# Side-chain replacements in a minibinder against a SleB domain protein

The target is the cell wall hydrolase SleB domain-containing protein of Azospirillum sp. 51_20.

Target sequence: MTDRDIEIMAKTIYGEARGEGEEGMEAVACVIMNRYNARKWFTGYREEYGVKIPGIAETCLKPRQFSCWNRKDPNFGLLQKVDGQDPVFAFCLNLAARAVAGRLEDFTNNATFYHTRAIRPKWAAHKSPCYEAGNHLFYNDID

Starting minibinder sequence: NDEEDFEPSIADIEAQEEENRRELMEGYQYLLNVISKYESGEITMSEEKYQRMLSLAAELRDALGL

The predicted pose of the binder on its target:
Amino acid sequence: MTDRDIEIMAKTIYGEARGEGEEGMEAVACVIMNRYNARKWFTGYREEYGVKIPGIAETCLKPRQFSCWNRKDPNFGLLQKVDGQDPVFAFCLNLAARAVAGRLEDFTNNATFYHTRAIRPKWAAHKSPCYEAGNHLFYNDID
Amino acid sequence: NDEEDFEPSIADIEAQEEENRRELMEGYQYLLNVISKYESGEITMSEEKYQRMLSLAAELRDALGL
């Protein structure tokens, strides 16, 4: 794995959960790794030596999966400027490094989706969250 | 996550997952073939490329549940 995986994952956690506390940021990191490991439609892939390979960075950057990467999202600009002097981002970098190294244990009950409490997406209708952290509700049964 | 962006049909999801698995399997088989040829001396490559191909094959094996 590369420094790119750590950087992109850290920015994704920051953009999605920087105001949710350590547990909220760790839960989003778990979702990213659960999506990466699932090998499903929400998993991102790259090509290497002519072969399709699942990727952590590619899972984060997969179009329309993590809204902080949308140019119109309020967080997008922050991702272009943030660095390790921001103590919350420094936490995200350390967290991403642990995850990329395989040292982040899932505590979200295998969550692969989440949304803020402020919205009710159609995919969450008639589903119960499997985990809750801060302003996010997490789900492991969306497909 | 935009709700509309996440709602491909069940048939579309199943087709994409089947295609993804086929592509991963083909890639895995390709890597095993190249690795085998190198280990037998049939082809040459750098140690760096060889180690990377071993790592990628392991990743694909895990992705395929093998």

All structures and effects on binding described here are computed predictions, not laboratory measurements.

## The helices and their target partners

The first trial makes the replacement I13K in the binder's first helix, where isoleucine rests against target W41. The prediction lists its effect on binding as favorable. Lysine keeps that contact and reaches target D143, hydrogen bonding to its backbone. Binder E17 also gains a hydrogen bond to the target W41 backbone, while binder E3 leaves target P121. Lysine probably suits the site because its hydrocarbon stem can lie against tryptophan while its amine finds a polar partner. This design becomes the baseline, the best so far, on which new replacements are made and judged.

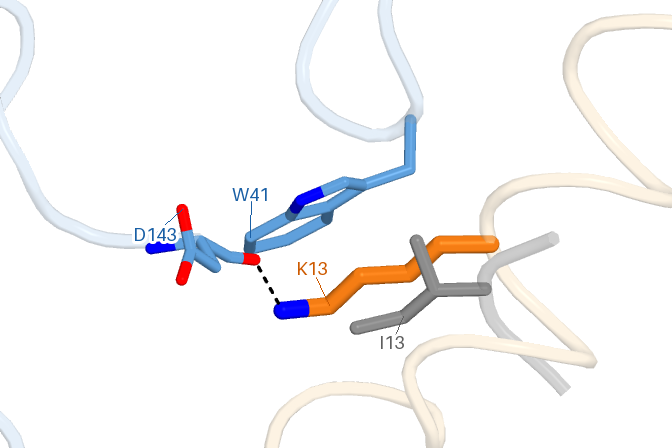
I13K beside target W41 and D143, with the old side chain gray, the new one orange and target residues blue. The close-ups each come from a single predicted structure, whose polar contacts are dashed; a bond that most other predictions lack is treated as absent in the text.

The second trial pairs E7Q, at a binder loop position touching target W41, with M53F, at a second-helix position touching target Y49. Under E7Q/M53F, the interface is predicted to become stronger. Both positions keep their partners, although binder L56 loses contact with target Y49. Aromatic packing against tyrosine may help, as may removing a charge beside tryptophan, but the contributions cannot be separated. Both replacements enter the baseline.

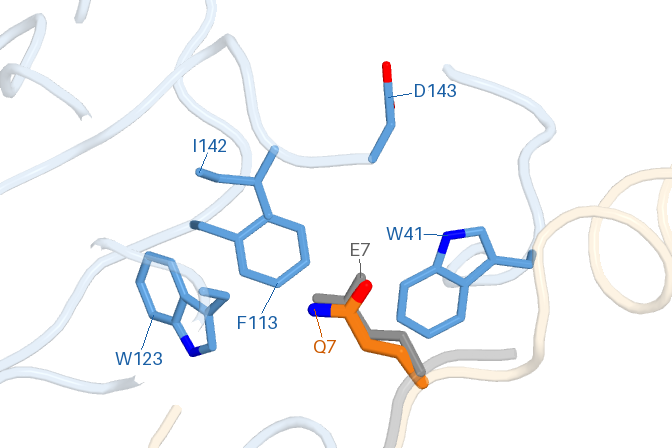
E7Q with target W41, F113, W123, I142 and D143.

Q16W/L24Q alters the first helix, where Q16 grazes target W41 and L24 lies against target Y45 and K52. This binder is expected to bind far more loosely than the baseline, which is retained. The tryptophan contacts target K40, W41 and Y45, but Q24 exchanges leucine's packing for a hydrogen bond to the target K52 backbone. Binder E23 and Y30 also lose their packing against target K52 and V51, respectively. Lost nonpolar contact at 24, disruptive bulk at 16, or both could be responsible.

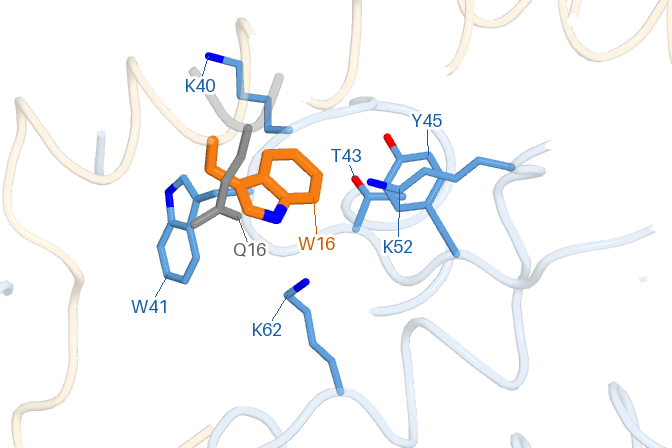
Q16W among target K40, W41, Y45 and K52.

In E3V/K49L, the loop glutamate being replaced has no stable partner, and the second-helix lysine leans on target Y49. The computed effect on binding is essentially null, so neither replacement is kept. V3 settles against target R35, F66, F113 and Y114 and forms a backbone hydrogen bond with the last, while L49 still meets target Y49. Binder N1, however, moves from target Y114 to target E16 and S67, suggesting that the loop merely trades one arrangement for another.

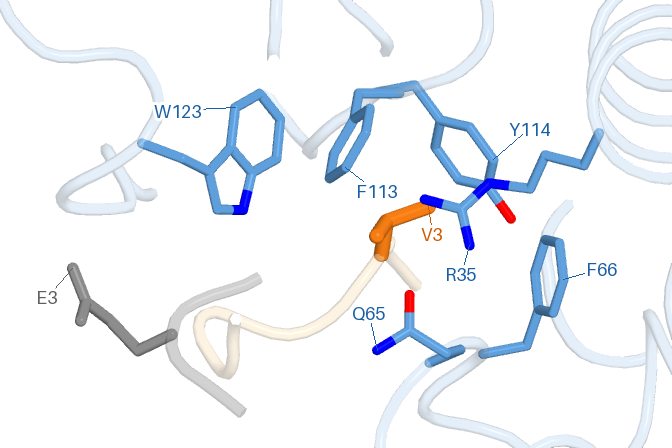
E3V near target R35, F66, F113 and Y114, with the old binder superposed on the new pose.

K13R exchanges the lysine touching target W41 and D143 for arginine. Under this replacement, the modelled interface becomes neither appreciably stronger nor weaker, and lysine stays. Arginine meets the same residues, so either long, positively charged side chain appears to serve.

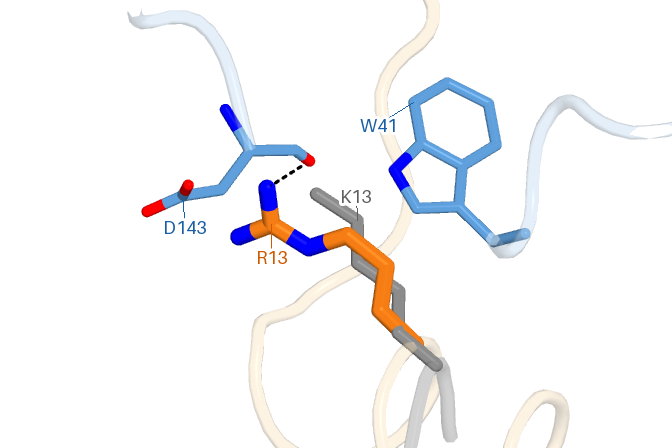
K13R beside target W41 and D143.

K13S/F53I shortens that same lysine and replaces the phenylalanine lying against target Y49. The resulting binder is predicted to hold the target far more loosely and is set aside. Serine only brushes target W41 and D143, and binder E17 loses its hydrogen bond to the target W41 backbone. Isoleucine still touches target Y49, and binder E59 gains a salt bridge to target R46. Serine's short reach is a plausible cause, although losing the aromatic ring at 53 may also matter.

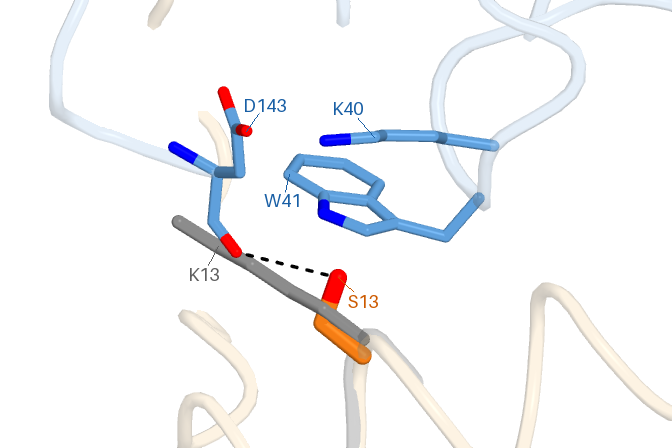
K13S near target K40, W41 and D143, with the old binder superposed on the new pose.

## The N-terminal loop and accompanying helix positions

D2W/D5Y puts aromatic rings in place of two loop aspartates, of which D2 skims target I119 and W123 and D5 skims target R64 and W123. The prediction shows essentially no effect on binding, leaving the baseline unchanged. W2 remains peripheral, whereas Y5 lies against target F113 and W123. Binder F6 gains a backbone hydrogen bond to target Q65 as binder N1 loses its bond to target Y114, so gains and losses may cancel.

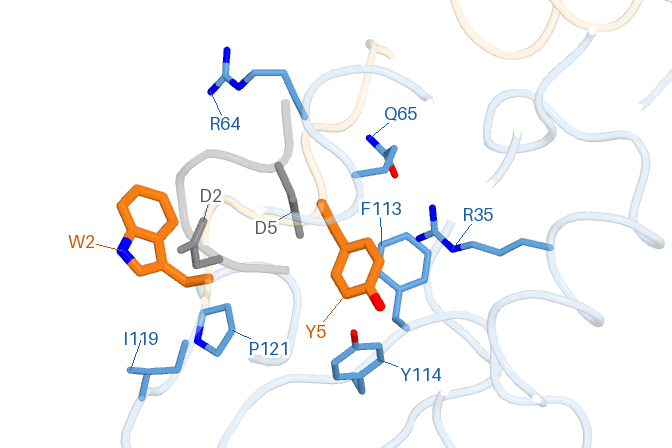
D2W/D5Y with target R64, Q65, F113, Y114 and I119.

The next trial is N1V/N20T. Binder N1 hydrogen bonds to the backbones of target Q65 and Y114, while N20, in the first helix, touches target Y45 and hydrogen bonds to target K52. Under this pair, predicted interface strength stays about the same, and neither is adopted. Valine contacts target R35, Q65 and F66 and bonds to target Y114 through its own backbone. Threonine keeps only target Y45, so the lost bond to lysine is perhaps minor, or offset by the loop.

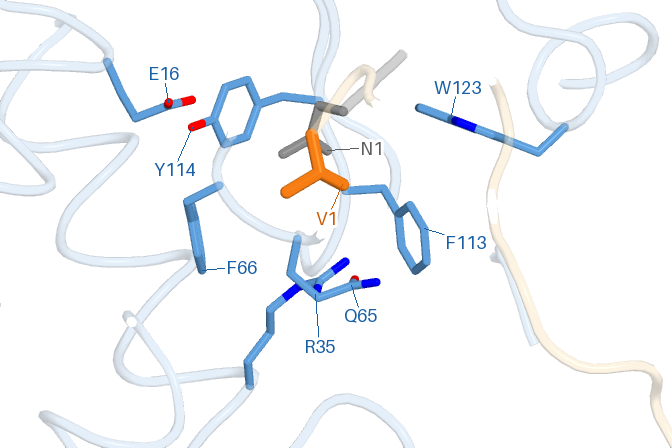
N1V among target R35, Q65, F66 and Y114.

E3D shortens a loop residue that has no persistent target contact. This binder is expected to bind much as the baseline does and is not carried forward. Aspartate likewise finds no lasting partner, which probably explains the indifference.

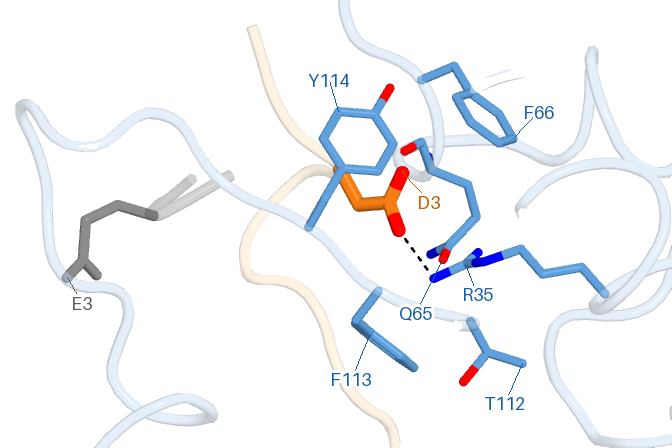
E3D near target R35, Q65, F66 and Y114, with the old binder superposed on the new pose.

E3A/E59D trims the same unengaged glutamate and shortens a second-helix glutamate resting on target I53. The computed effect on binding is again about null, and the baseline stands. Alanine lightly touches target I119, while D59 has no consistent contact, suggesting that packing from position 59 contributes little.

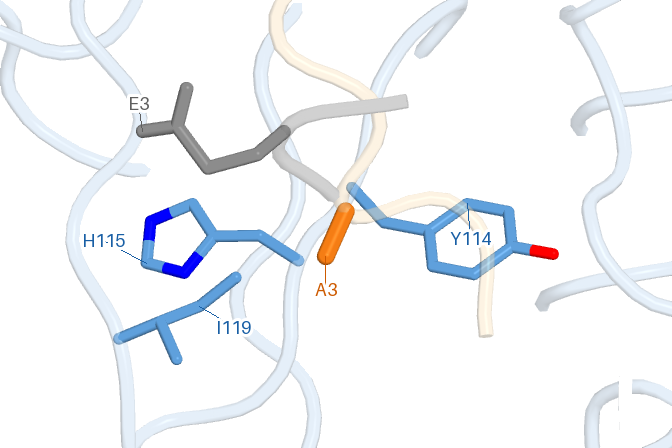
E3A near target Y114, H115 and I119, with the old binder superposed on the new pose.

## The target-facing side of the first helix

E17R reverses the charge of a binder residue that lies against target K40 and W41 and hydrogen bonds to the latter's backbone. Under E17R, the interface is predicted to become weaker, so glutamate stays. Arginine gives up those contacts and only grazes target R39, and a new salt bridge from binder E59 to target R46 does not compensate. The likely difficulty is that the arginine side chain cannot accept a backbone hydrogen bond and brings positive charge to an already basic target loop.

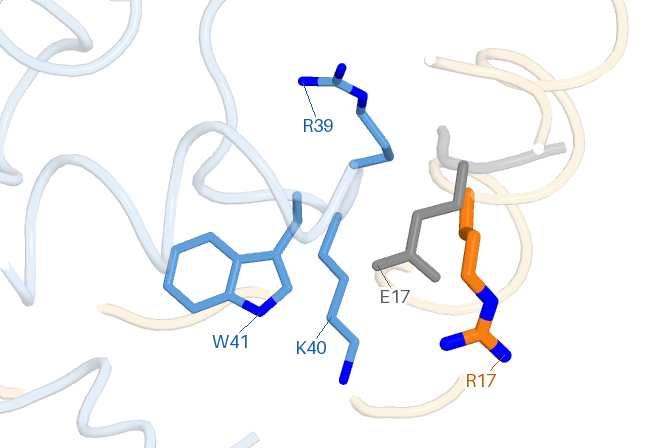
E17R beside target R39, K40 and W41.

I10R/N20D replaces an isoleucine with no regular partner and the asparagine that touches target Y45 and hydrogen bonds to target K52. This binder is predicted to bind more tightly and becomes the baseline. R10 forms a salt bridge with target D143, and D20 forms one with target K52 while staying against target Y45. Each introduces a charge opposite to its neighbor on the target, a likely source of the gain, though neither is tested alone.

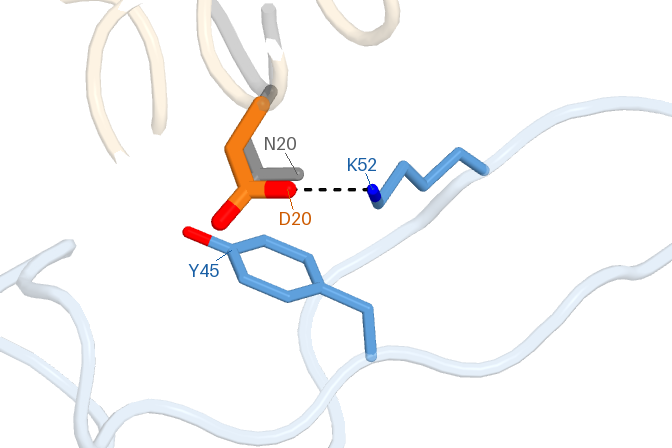
N20D beside target Y45 and K52.

D5E/D20Y lengthens the loop aspartate now touching target K122 and replaces the aspartate bridged to target K52. The prediction lists the effect on binding as unfavorable, and the pair is discarded. Y20 retains target Y45 and hydrogen bonds to target K62, but the salt bridge disappears, while E5 makes only glancing contact with target R64. Losing the charge pair while adding bulk at 20 is a reasonable explanation, although the loop replacement may contribute.

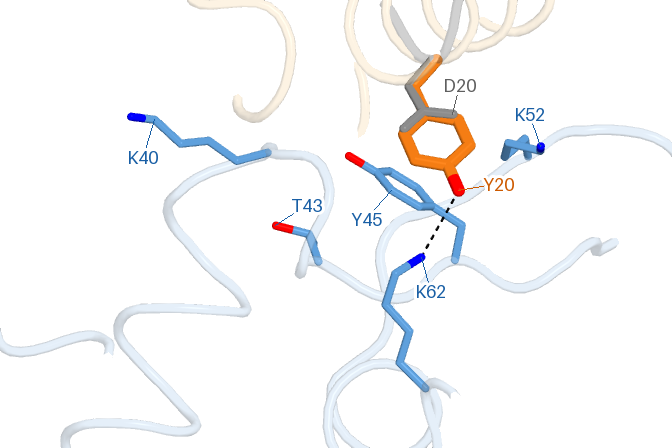
D20Y among target Y45, K52 and K62.

## The loop together with both helices

D2E/Q7N changes binder D2, whose backbone hydrogen bonds to that of target Q65, and binder Q7, which rests on target W41. Under these replacements, the modelled interface is about as strong as before, and the baseline is kept. E2 touches target S67 and hydrogen bonds to target N70, while N7 shifts to target W123. The loop again seems to have alternative arrangements of similar value.

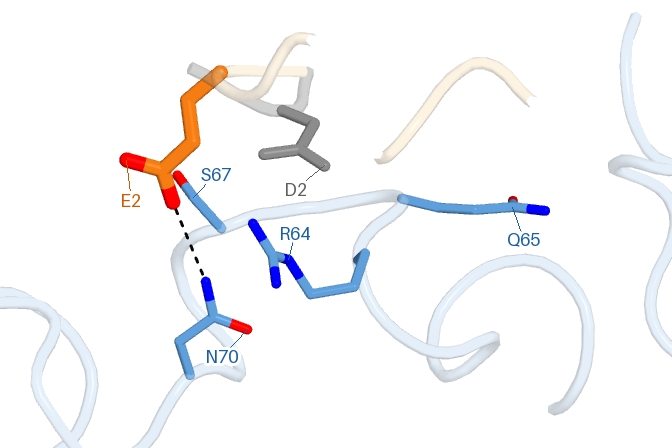
D2E with target R64, Q65, S67 and N70.

R10Y/Q16V replaces the arginine paired with target D143 and the glutamine that now lies against target W41 and bonds to its backbone. This binder is expected to bind about as well as the baseline and is not adopted. Tyrosine scarcely reaches target D143, and valine keeps the packing without the hydrogen bond. New contacts from binder F6 to target Q65 and from binder Q7 to target F113 may compensate, or the salt bridge at 10 may be dispensable.

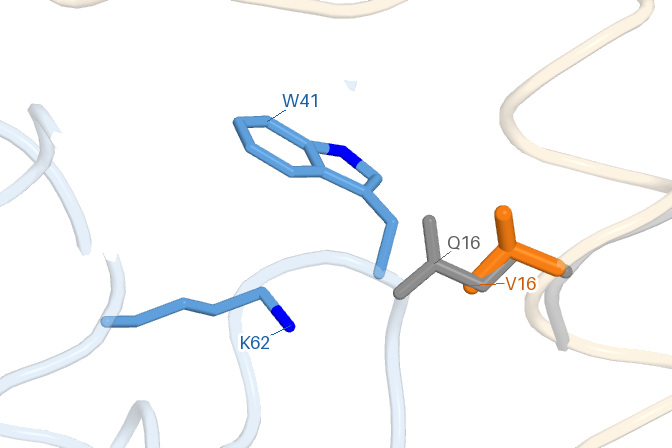
Q16V beside target W41 and K62.

D2N/L60V neutralizes the loop residue bonded to the target Q65 backbone and shortens a second-helix leucine touching target I53. The computed effect on binding is negligible, and neither is retained. N2 makes only faint contacts, including with target Q65 and Y114, and V60 just reaches target V51 and K52. The contacts do not explain why these losses are tolerated.

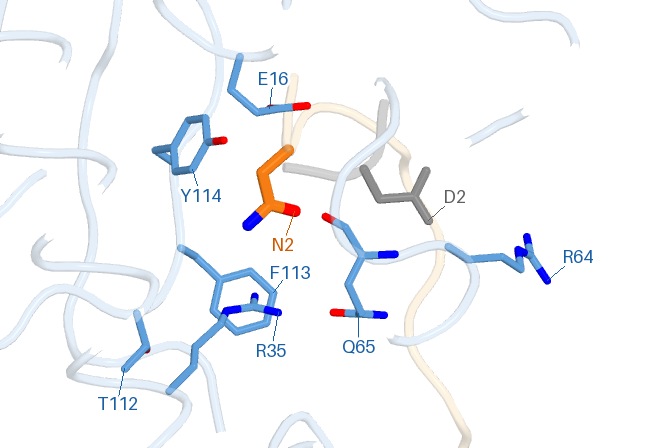
D2N near target E16, Q65 and Y114.

In D5S/R52K, the original aspartate touches target K122, while the second-helix arginine bridges to target E48, lies against target Y49 and sits near the like charge of target R46. Under this pair, the interface is predicted to be neither clearly stronger nor weaker, so the baseline holds. Serine skims target R64, P121 and W123. Lysine preserves the bridge and packing without the close like charge, which suggests that the repulsion costs little.

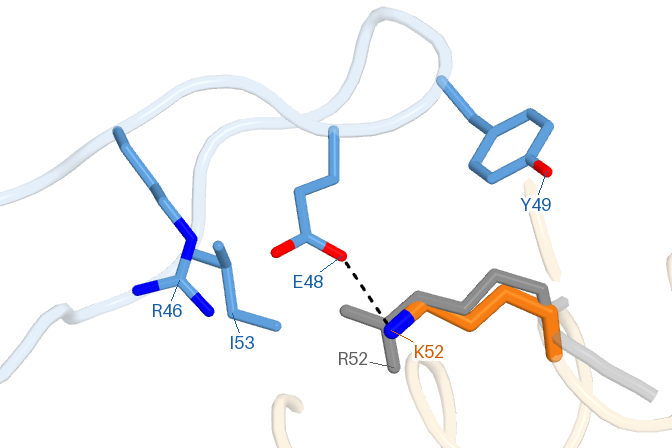
R52K among target R46, E48, Y49 and I53.

Q7F/E17Y replaces the loop glutamine on target W41 and the first-helix glutamate that touches target K40 and W41 and bonds to the tryptophan's backbone. This binder is predicted to bind more loosely and is not kept. F7 contacts target W41, F113 and I142, but Y17 only brushes target R39, and binder N1 and D5 lose their packing. The resemblance to E17R points to the missing glutamate as the likely cause, although an effect of F7 cannot be excluded.

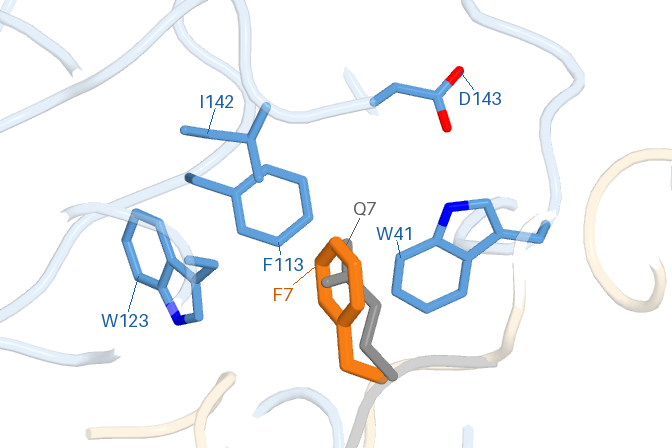
Q7F with target W41, F113, W123 and I142.

## The interface as a whole

The best design carries E7Q/I10R/I13K/N20D/M53F. It is predicted to bind far better than the starting design, and its interface is modelled with confidence.

Final sequence: NDEEDFQPSRADKEAQEEEDRRELMEGYQYLLNVISKYESGEITMSEEKYQRFLSLAAELRDALGL

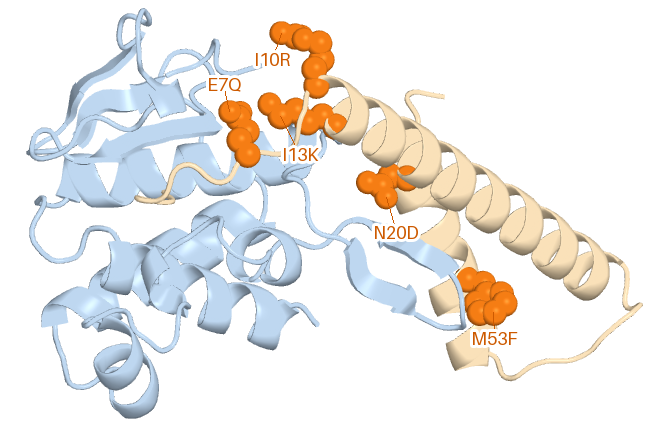
The final complex, with the target pale blue, the binder pale orange and side chains that differ from the start as orange spheres.

The predictions favor a first helix that surrounds target W41 and complements the nearby charges. Binder position 13 suits a long, positive side chain, lysine or arginine, spanning target W41 and D143, and position 17 suits a glutamate that bonds to the target W41 backbone. Aspartate at 20, facing target K52, is favored together with arginine at 10, though the arginine appears more replaceable. Along the target's strands and the loop between them, the favored design places leucine at 24 against target Y45 and K52, and phenylalanine at 53 against target Y49. These last preferences, like glutamine at 7, rest on paired replacements.

The predictions disfavor arginine at 17 and designs containing serine at 13 with isoleucine at 53, tryptophan at 16 with glutamine at 24, or tyrosine at 17 or 20. The start of the binder's N-terminal loop accepts varied chemistry, but added nonpolar contact there brings no clear predicted gain. The better prospect is to preserve the helices' packing while giving their polar side chains the reach and charge to meet the target's.